Interviewer: The target is a HEAT repeat domain-containing protein from Chryseobacterium: MEYKNYNYKNKSEVIKMLENNQNVIEVIIGAINGIDDQKWLEEICIEYILDEDFGIARTAIYGIGDIARIYNNLMNKKIIQDRFNQVKNEKLKFVIQEVNEDLDIFLK

The starting nanobody, numbered sequentially, is: EVQLVESGGGLVQPGGSLTLSCAASGFTFSSYYMAWYRQAPGKKRELVAGVNIYGSPIYMDSVKGRFTISRDNAKNSVYLQMNSLRAEDTAVYYCAAIGSFIRLGPYYYWGQGTLVTVSS

Designer: All structures and binding outcomes here are computed predictions, not measurements.

Interviewer: Take Ser31→Asp/Ile58→Met/Tyr107→Trp in the binder. Of the old residues, only Ile58 has a steady contact, with target Phe106. Which is predicted to bind more tightly, variant or start?

Designer: Neither; they look equivalent, so the start remains the parent, the design being built on. Asp31's backbone hydrogen-bonds to target Arg69, Met58 lies against target Lys108, and Trp107 meets target Tyr62 and Glu98, with no evident net benefit.

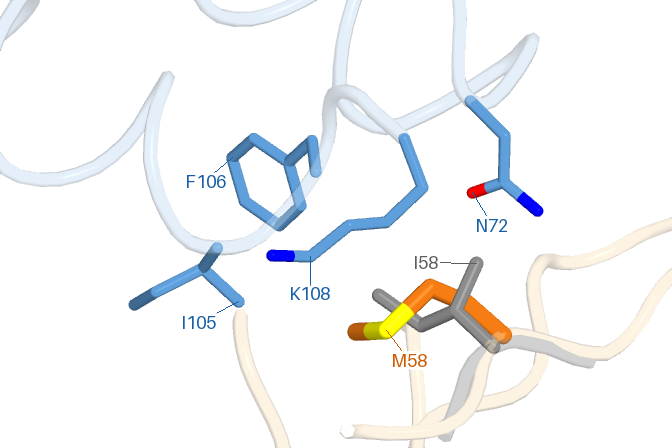
Ile58→Met, with the old side chain gray, the new one orange, and target Asn72, Ile105, Phe106 and Lys108 blue. In every panel, a dashed line is a polar contact in that particular model; a bond that most other predictions lack is treated as absent in the text.

Interviewer: Binder Tyr54 rests on target Ile70 and Tyr71, while Tyr107 has no steady partner. Does Tyr54→Arg/Tyr107→His weaken or strengthen binding?

Designer: It greatly strengthens predicted binding, and this variant becomes the parent. Arg54 keeps that packing and adds a salt bridge to target Asp36. His107 hydrogen-bonds to target Asp102, and binder Asn52 to target Asn72. Both replacements give an acidic group a partner, which probably helps, though their shares cannot be separated.

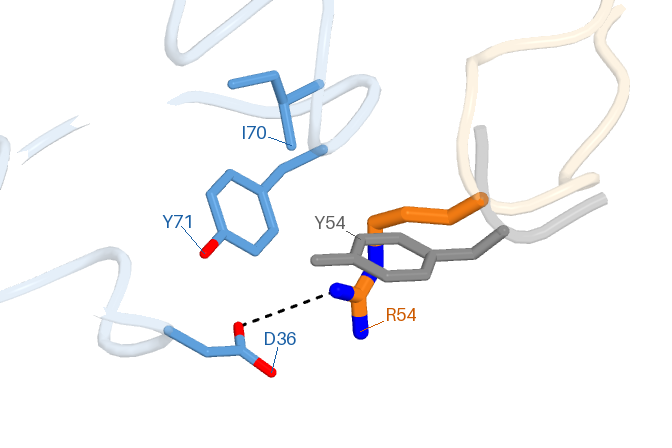
Tyr54→Arg beside target Asp36, Ile70 and Tyr71.

Interviewer: In CDR3, Ser100 and Phe101's backbone hydrogen-bond to target Asp66, the ring lies among target residues including Tyr62, Glu98 and Asp102, and Arg103 grazes target Tyr3. What does Ser100→Leu/Phe101→Tyr/Arg103→Ile do to affinity?

Designer: It sharply reduces predicted affinity. Tyr101 adds hydrogen bonds to target Arg69 and Asp102, but Ile103 makes only glancing contacts and Leu100 puts a nonpolar group against target Asp66. Losing serine's hydrogen bond may be part of the cost.

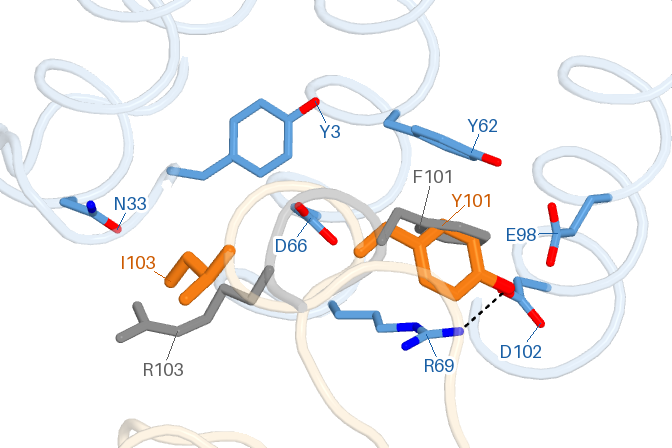
Phe101→Tyr/Arg103→Ile with target Tyr3, Tyr62, Asp66, Arg69 and Asp102.

Interviewer: Binder Arg54 pairs with target Asp36, and Gly99 brushes target Asp66 and Arg69. Gain, loss or no change from Arg54→Val/Gly99→Asp?

Designer: A large predicted loss, with no reliable placement of the binder. Valine cannot form the salt bridge, and aspartate may crowd the loop, but both explanations are inferences.

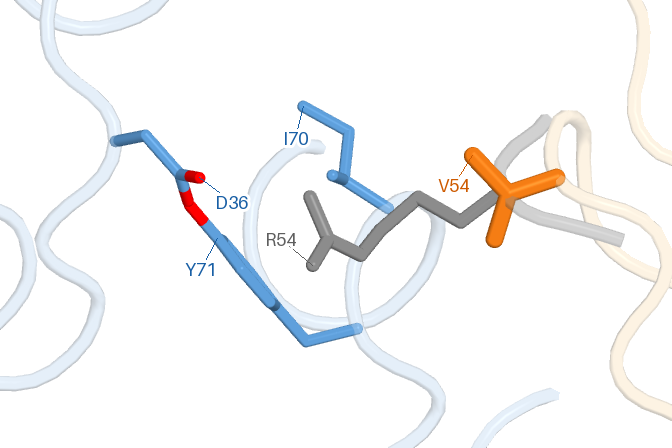
Arg54→Val with target Asp36, Ile70 and Tyr71.

Interviewer: In this parent, CDR2's Ile58 leans on target Lys108. Is Ile58→Tyr an upgrade or a downgrade?

Designer: A large predicted downgrade. The modelled complex is too uncertain to supply contacts; perhaps the ring is too bulky here.

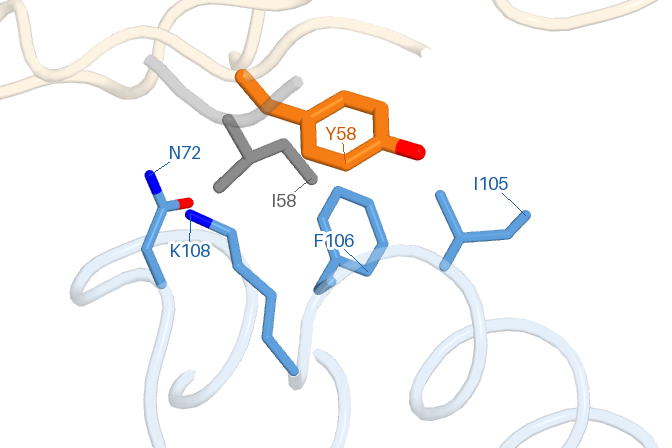
Ile58→Tyr with target Asn72, Ile105, Phe106 and Lys108.

Interviewer: CDR1's Tyr33 sits against target Arg69 and Phe106. Which binds more tightly, Tyr33→Val or the parent?

Designer: The parent, by a wide predicted margin. Val33 keeps target Arg69 but loses Phe106, and framework Leu47 loses target Ile105 and Lys108. The aromatic ring apparently spans a surface that valine cannot cover.

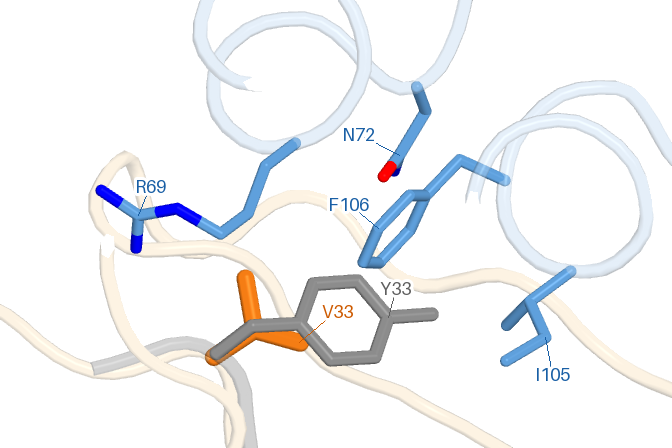
Tyr33→Val with target Arg69, Asn72, Ile105 and Phe106.

Interviewer: Binder Pro57 just reaches target Asn72, and Gly99 skims target Asp66 and Arg69. Does Pro57→Ile/Gly99→Arg weaken or strengthen binding?

Designer: It greatly weakens predicted binding, and no dependable complex emerges. Proline and glycine both influence loop shape, so either replacement could disturb the fit.

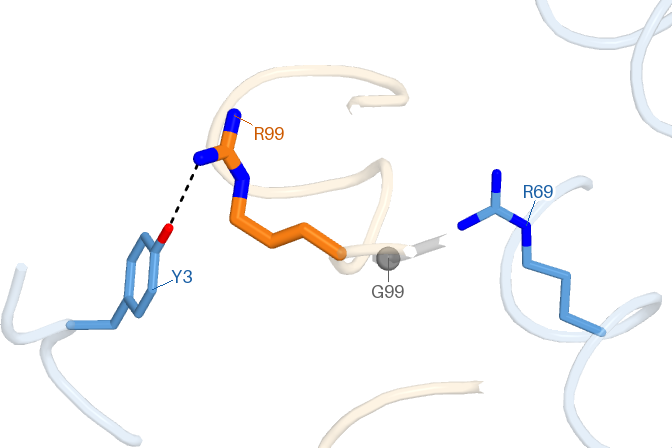
Gly99→Arg with target Tyr3 and Arg69.

Interviewer: Binder Phe101 touches target Tyr62, Gly65, Asp66, Glu98, Val99 and Asp102. What does Phe101→Arg do to affinity?

Designer: It raises predicted affinity, making this the parent. Arg101 still lies against target Tyr62 and forms salt bridges with target Glu98 and Asp102. Matching that acidic patch seems to outweigh the lost contacts, including binder Tyr108's hydrogen bond to target Asp102.

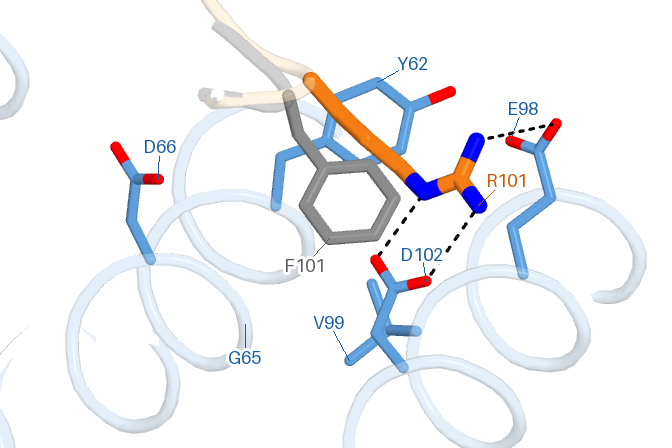
Phe101→Arg with target Tyr62, Asp66, Glu98 and Asp102.

Interviewer: CDR3's Ile98 presses against target Phe106. Gain, loss or no change from Ile98→Glu?

Designer: A large predicted loss, leaving the binder's position uncertain. A carboxylate is probably a poor substitute for a hydrophobic group against that ring.

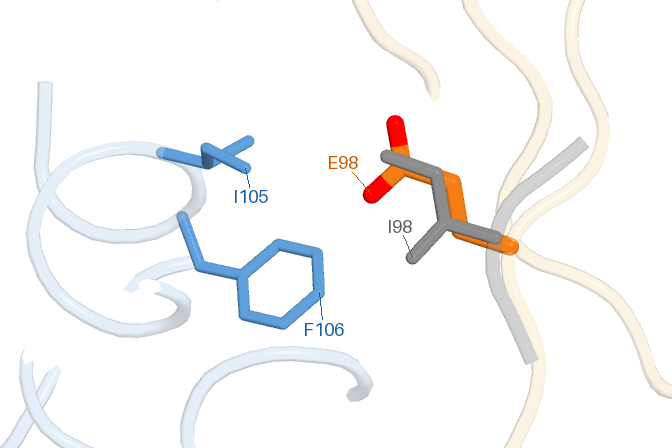
Ile98→Glu with target Ile105 and Phe106.

Interviewer: Binder Ser56's backbone hydrogen-bonds to target Asn72, and Ile58 now touches target Asn72, Phe106 and Lys108. Is Ser56→Tyr/Ile58→Thr an upgrade or a downgrade?

Designer: A predicted downgrade. Tyr56 preserves the backbone bond, while the smaller, more polar Thr58 only grazes its neighbours. Looser packing is a plausible cause, though tyrosine may contribute.

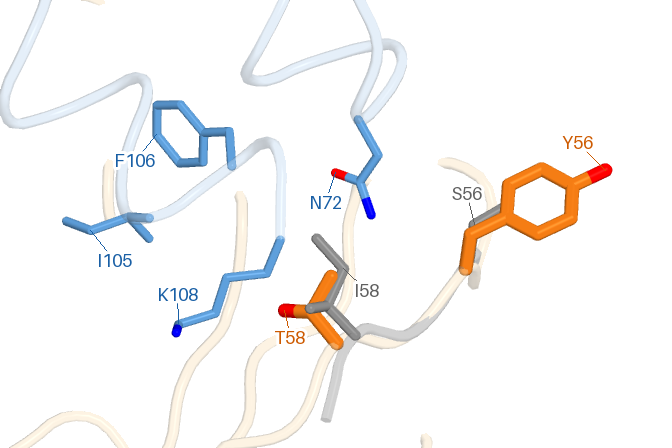
Ser56→Tyr/Ile58→Thr with target Asn72, Ile105, Phe106 and Lys108.

Interviewer: Here binder Ser31 and Ser56 make backbone hydrogen bonds to target Arg69 and Asn72 respectively, and CDR3's Leu104 has no lasting contact. Which binds more tightly, Ser31→Asp/Ser56→Asp/Leu104→Pro or the parent?

Designer: The variant is predicted to, and it becomes the parent. Both bonds persist and Pro104 has no steady partner either, so direct contacts do not explain the gain. Binder Ile98 gains a backbone hydrogen bond to target Arg69, and binder Arg103 no longer sits near that like charge, suggesting that CDR3 settles differently.

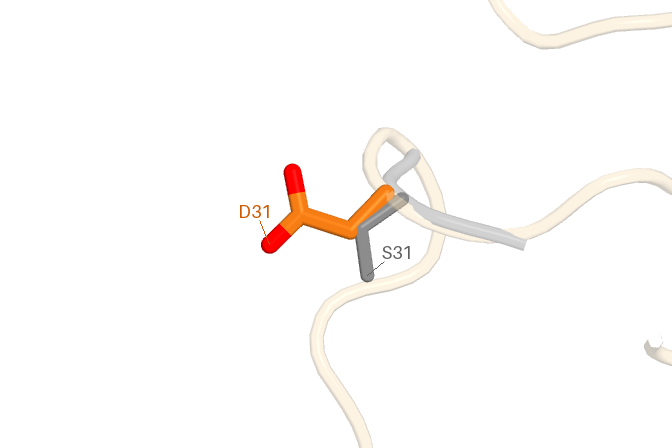
Ser31→Asp, with no target residue near enough to draw.

Interviewer: CDR2's Asn52 hydrogen-bonds to target Asn72 and the backbone of target Ile70. Does Asn52→Thr weaken or strengthen binding?

Designer: It weakens predicted binding. Thr52 keeps the bond to Ile70 but loses the one to Asn72. Asparagine's longer amide seems better able to serve both target partners.

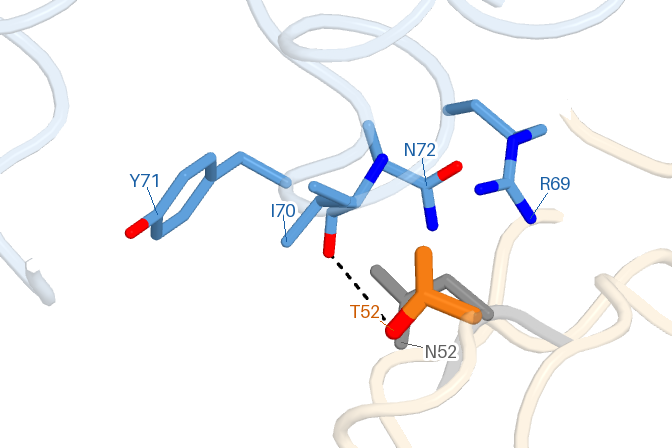
Asn52→Thr with target Arg69, Ile70, Tyr71 and Asn72.

Interviewer: Alongside Asn52's two bonds, binder Ile53 rests on target Ile70, and Asp56's backbone bonds to target Asn72. What does Asn52→Ser/Ile53→Val/Asp56→Pro do to affinity?

Designer: It reduces predicted affinity. Pro56 keeps its bond, and binder Val53 and Arg54 add backbone bonds to target Ile70. However, Ser52, like threonine, lacks the bond to target Asn72, which may contribute to the drop.

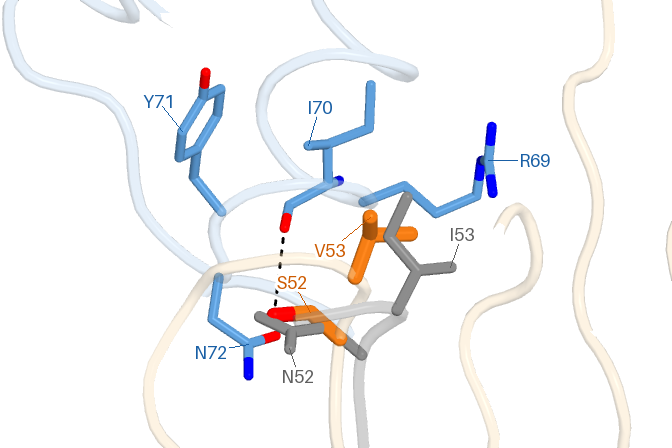
Asn52→Ser/Ile53→Val with target Arg69, Ile70, Tyr71 and Asn72.

Interviewer: Binder Arg101 touches target Tyr62 and bridges target Glu98 and Asp102. Gain, loss or no change from Arg101→Val?

Designer: A predicted loss. Val101 retains only target Tyr62. Binder Tyr108 regains its hydrogen bond to target Asp102, apparently too little to replace two salt bridges.

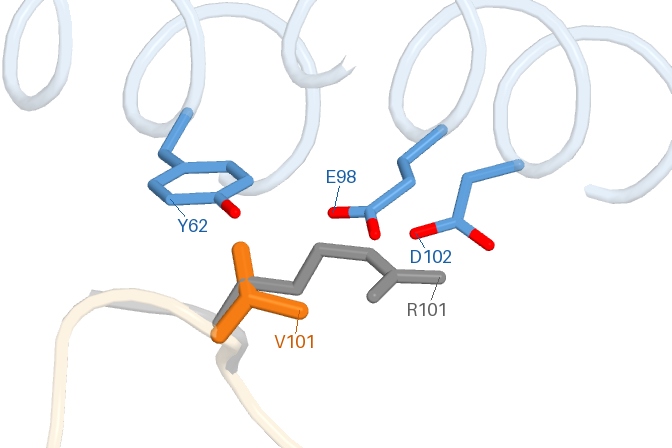
Arg101→Val with target Tyr62, Glu98 and Asp102.

Interviewer: While Arg101 holds that acidic pair, binder Ser100 hydrogen-bonds to target Asp66, and His107 to target Asp102. Is Ser100→Gly/Arg101→Tyr/His107→Arg an upgrade or a downgrade?

Designer: A predicted downgrade. Gly100 lacks the hydroxyl, and Tyr101 trades salt bridges for hydrogen bonds and broader packing. Arg107 pairs with target Asp102 but approaches positive target Arg69, so the relocated charge may be less well placed.

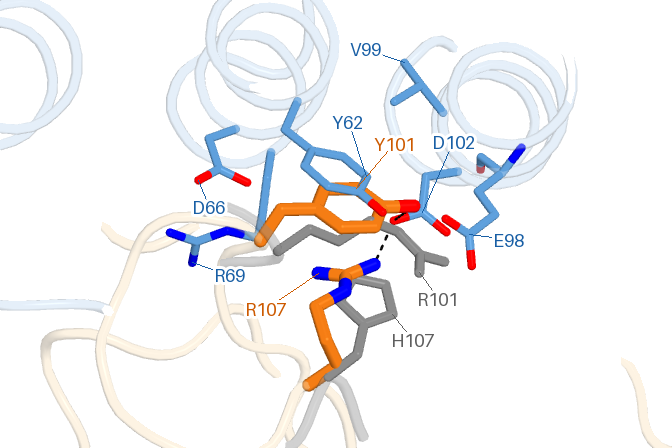
Arg101→Tyr/His107→Arg with target Tyr62, Asp66, Arg69, Glu98 and Asp102.

Interviewer: Binder Tyr33 covers target Arg69 and Phe106, and Arg101 pairs with target Glu98 and Asp102. Which binds more tightly, Tyr33→Gln/Arg101→Ile or the parent?

Designer: The predictions strongly favor the parent. Gln33 keeps only target Phe106, and Ile101 meets target Tyr62 and Glu98 without salt bridges. Both probably cost something, given the single replacements at these positions.

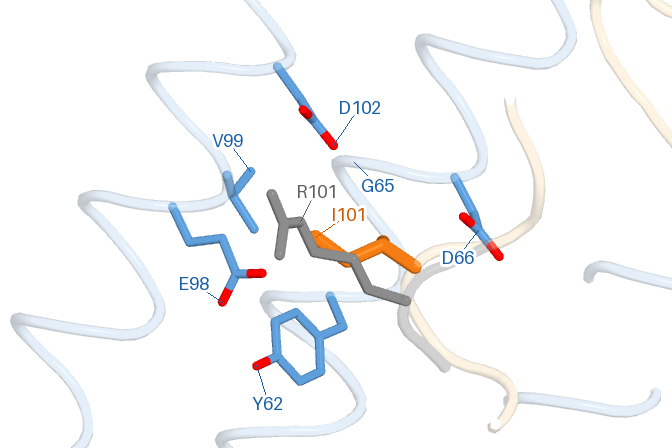
Arg101→Ile with target Tyr62, Asp66, Glu98 and Asp102.

Interviewer: Binder Asn52 bonds to target Ile70 and Asn72, Gly99 brushes target Arg69, and Ile102 nestles against target Ile29, Tyr62 and Gly63. Does Asn52→Phe/Gly99→Asp/Ile102→Glu weaken or strengthen binding?

Designer: It severely weakens predicted binding, with no trustworthy arrangement of the complex. Removing the amide, enlarging glycine and putting charge on a largely nonpolar patch could each be responsible.

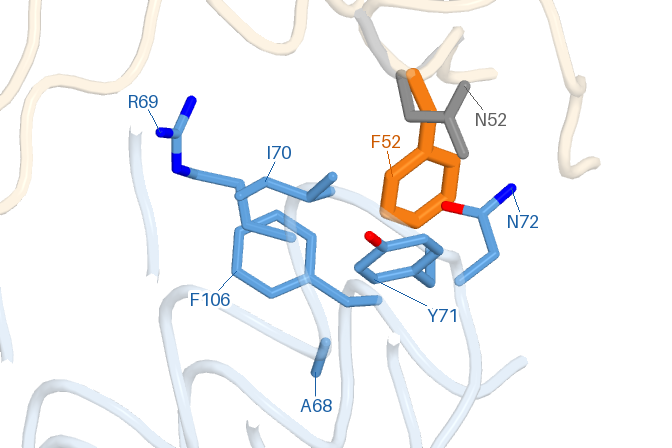
Asn52→Phe, laid onto the parent's pose, with target Arg69, Ile70, Tyr71, Asn72 and Phe106.

Interviewer: Binder Gly99 lightly touches target Arg69, and Ser100 hydrogen-bonds to target Asp66. What does Gly99→Val/Ser100→Asp do to affinity?

Designer: It reduces predicted affinity. Val99 still makes little contact, while Asp100 puts a negative charge beside target Asp66, probably turning attraction into repulsion.

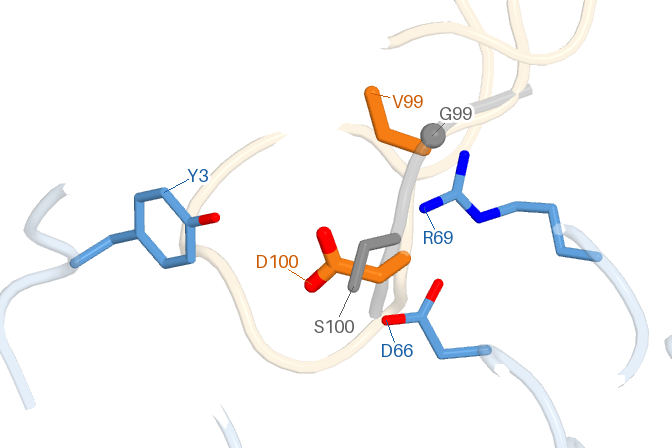
Gly99→Val/Ser100→Asp with target Tyr3, Asp66 and Arg69.

Interviewer: Binder Ile53 touches target Ile70; Arg54 contacts target Asp36, Ile70 and Tyr71; and Ile58 now rests on target Asn72. Gain, loss or no change from Ile53→Tyr/Arg54→Lys/Ile58→Leu?

Designer: A predicted loss. Tyr53 stays on target Ile70, and Leu58 shifts to target Phe106 and Lys108. Lys54 keeps the salt bridge without arginine's packing, and binder Asn52 loses its bond to target Asn72. Charge alone may not suffice at 54, although that replacement is not isolated.

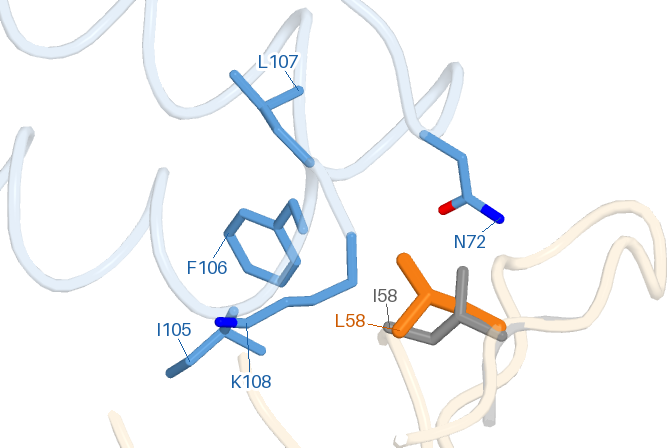
Ile58→Leu with target Asn72, Ile105, Phe106 and Lys108.

Interviewer: Which design ranks best overall?

Designer: The one carrying Ser31→Asp/Tyr54→Arg/Ser56→Asp/Phe101→Arg/Leu104→Pro/Tyr107→His. It is predicted to bind far better than the start, with a confidently modelled interface. Its sequence is: EVQLVESGGGLVQPGGSLTLSCAASGFTFSDYYMAWYRQAPGKKRELVAGVNIRGDPIYMDSVKGRFTISRDNAKNSVYLQMNSLRAEDTAVYYCAAIGSRIRPGPHYYWGQGTLVTVSS

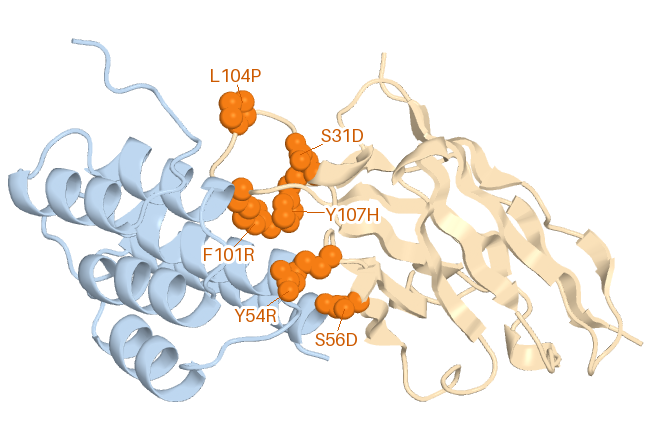
The whole final complex, with the target pale blue, the binder pale orange and side chains that differ from the start as orange spheres.

Interviewer: What does this target want from a binder?

Designer: The predictions favor partners for its acidic residues: arginine at 54 for target Asp36, arginine at 101 for target Glu98 and Asp102, serine at 100 for target Asp66, and histidine at 107 for target Asp102. They also favor an aromatic ring at 33 across target Arg69 and Phe106, hydrophobic side chains at 98 and probably 102, and asparagine at 52 to bond with both target Ile70 and Asn72. Binder Asp31, Asp56 and Pro104 are favored as a group.

They disfavor an acid at binder position 98, tyrosine at 58, and short side chains at 33 or 101. An acid at 100 and any replacement of Gly99 also look risky, though those changes appear only in combination with others.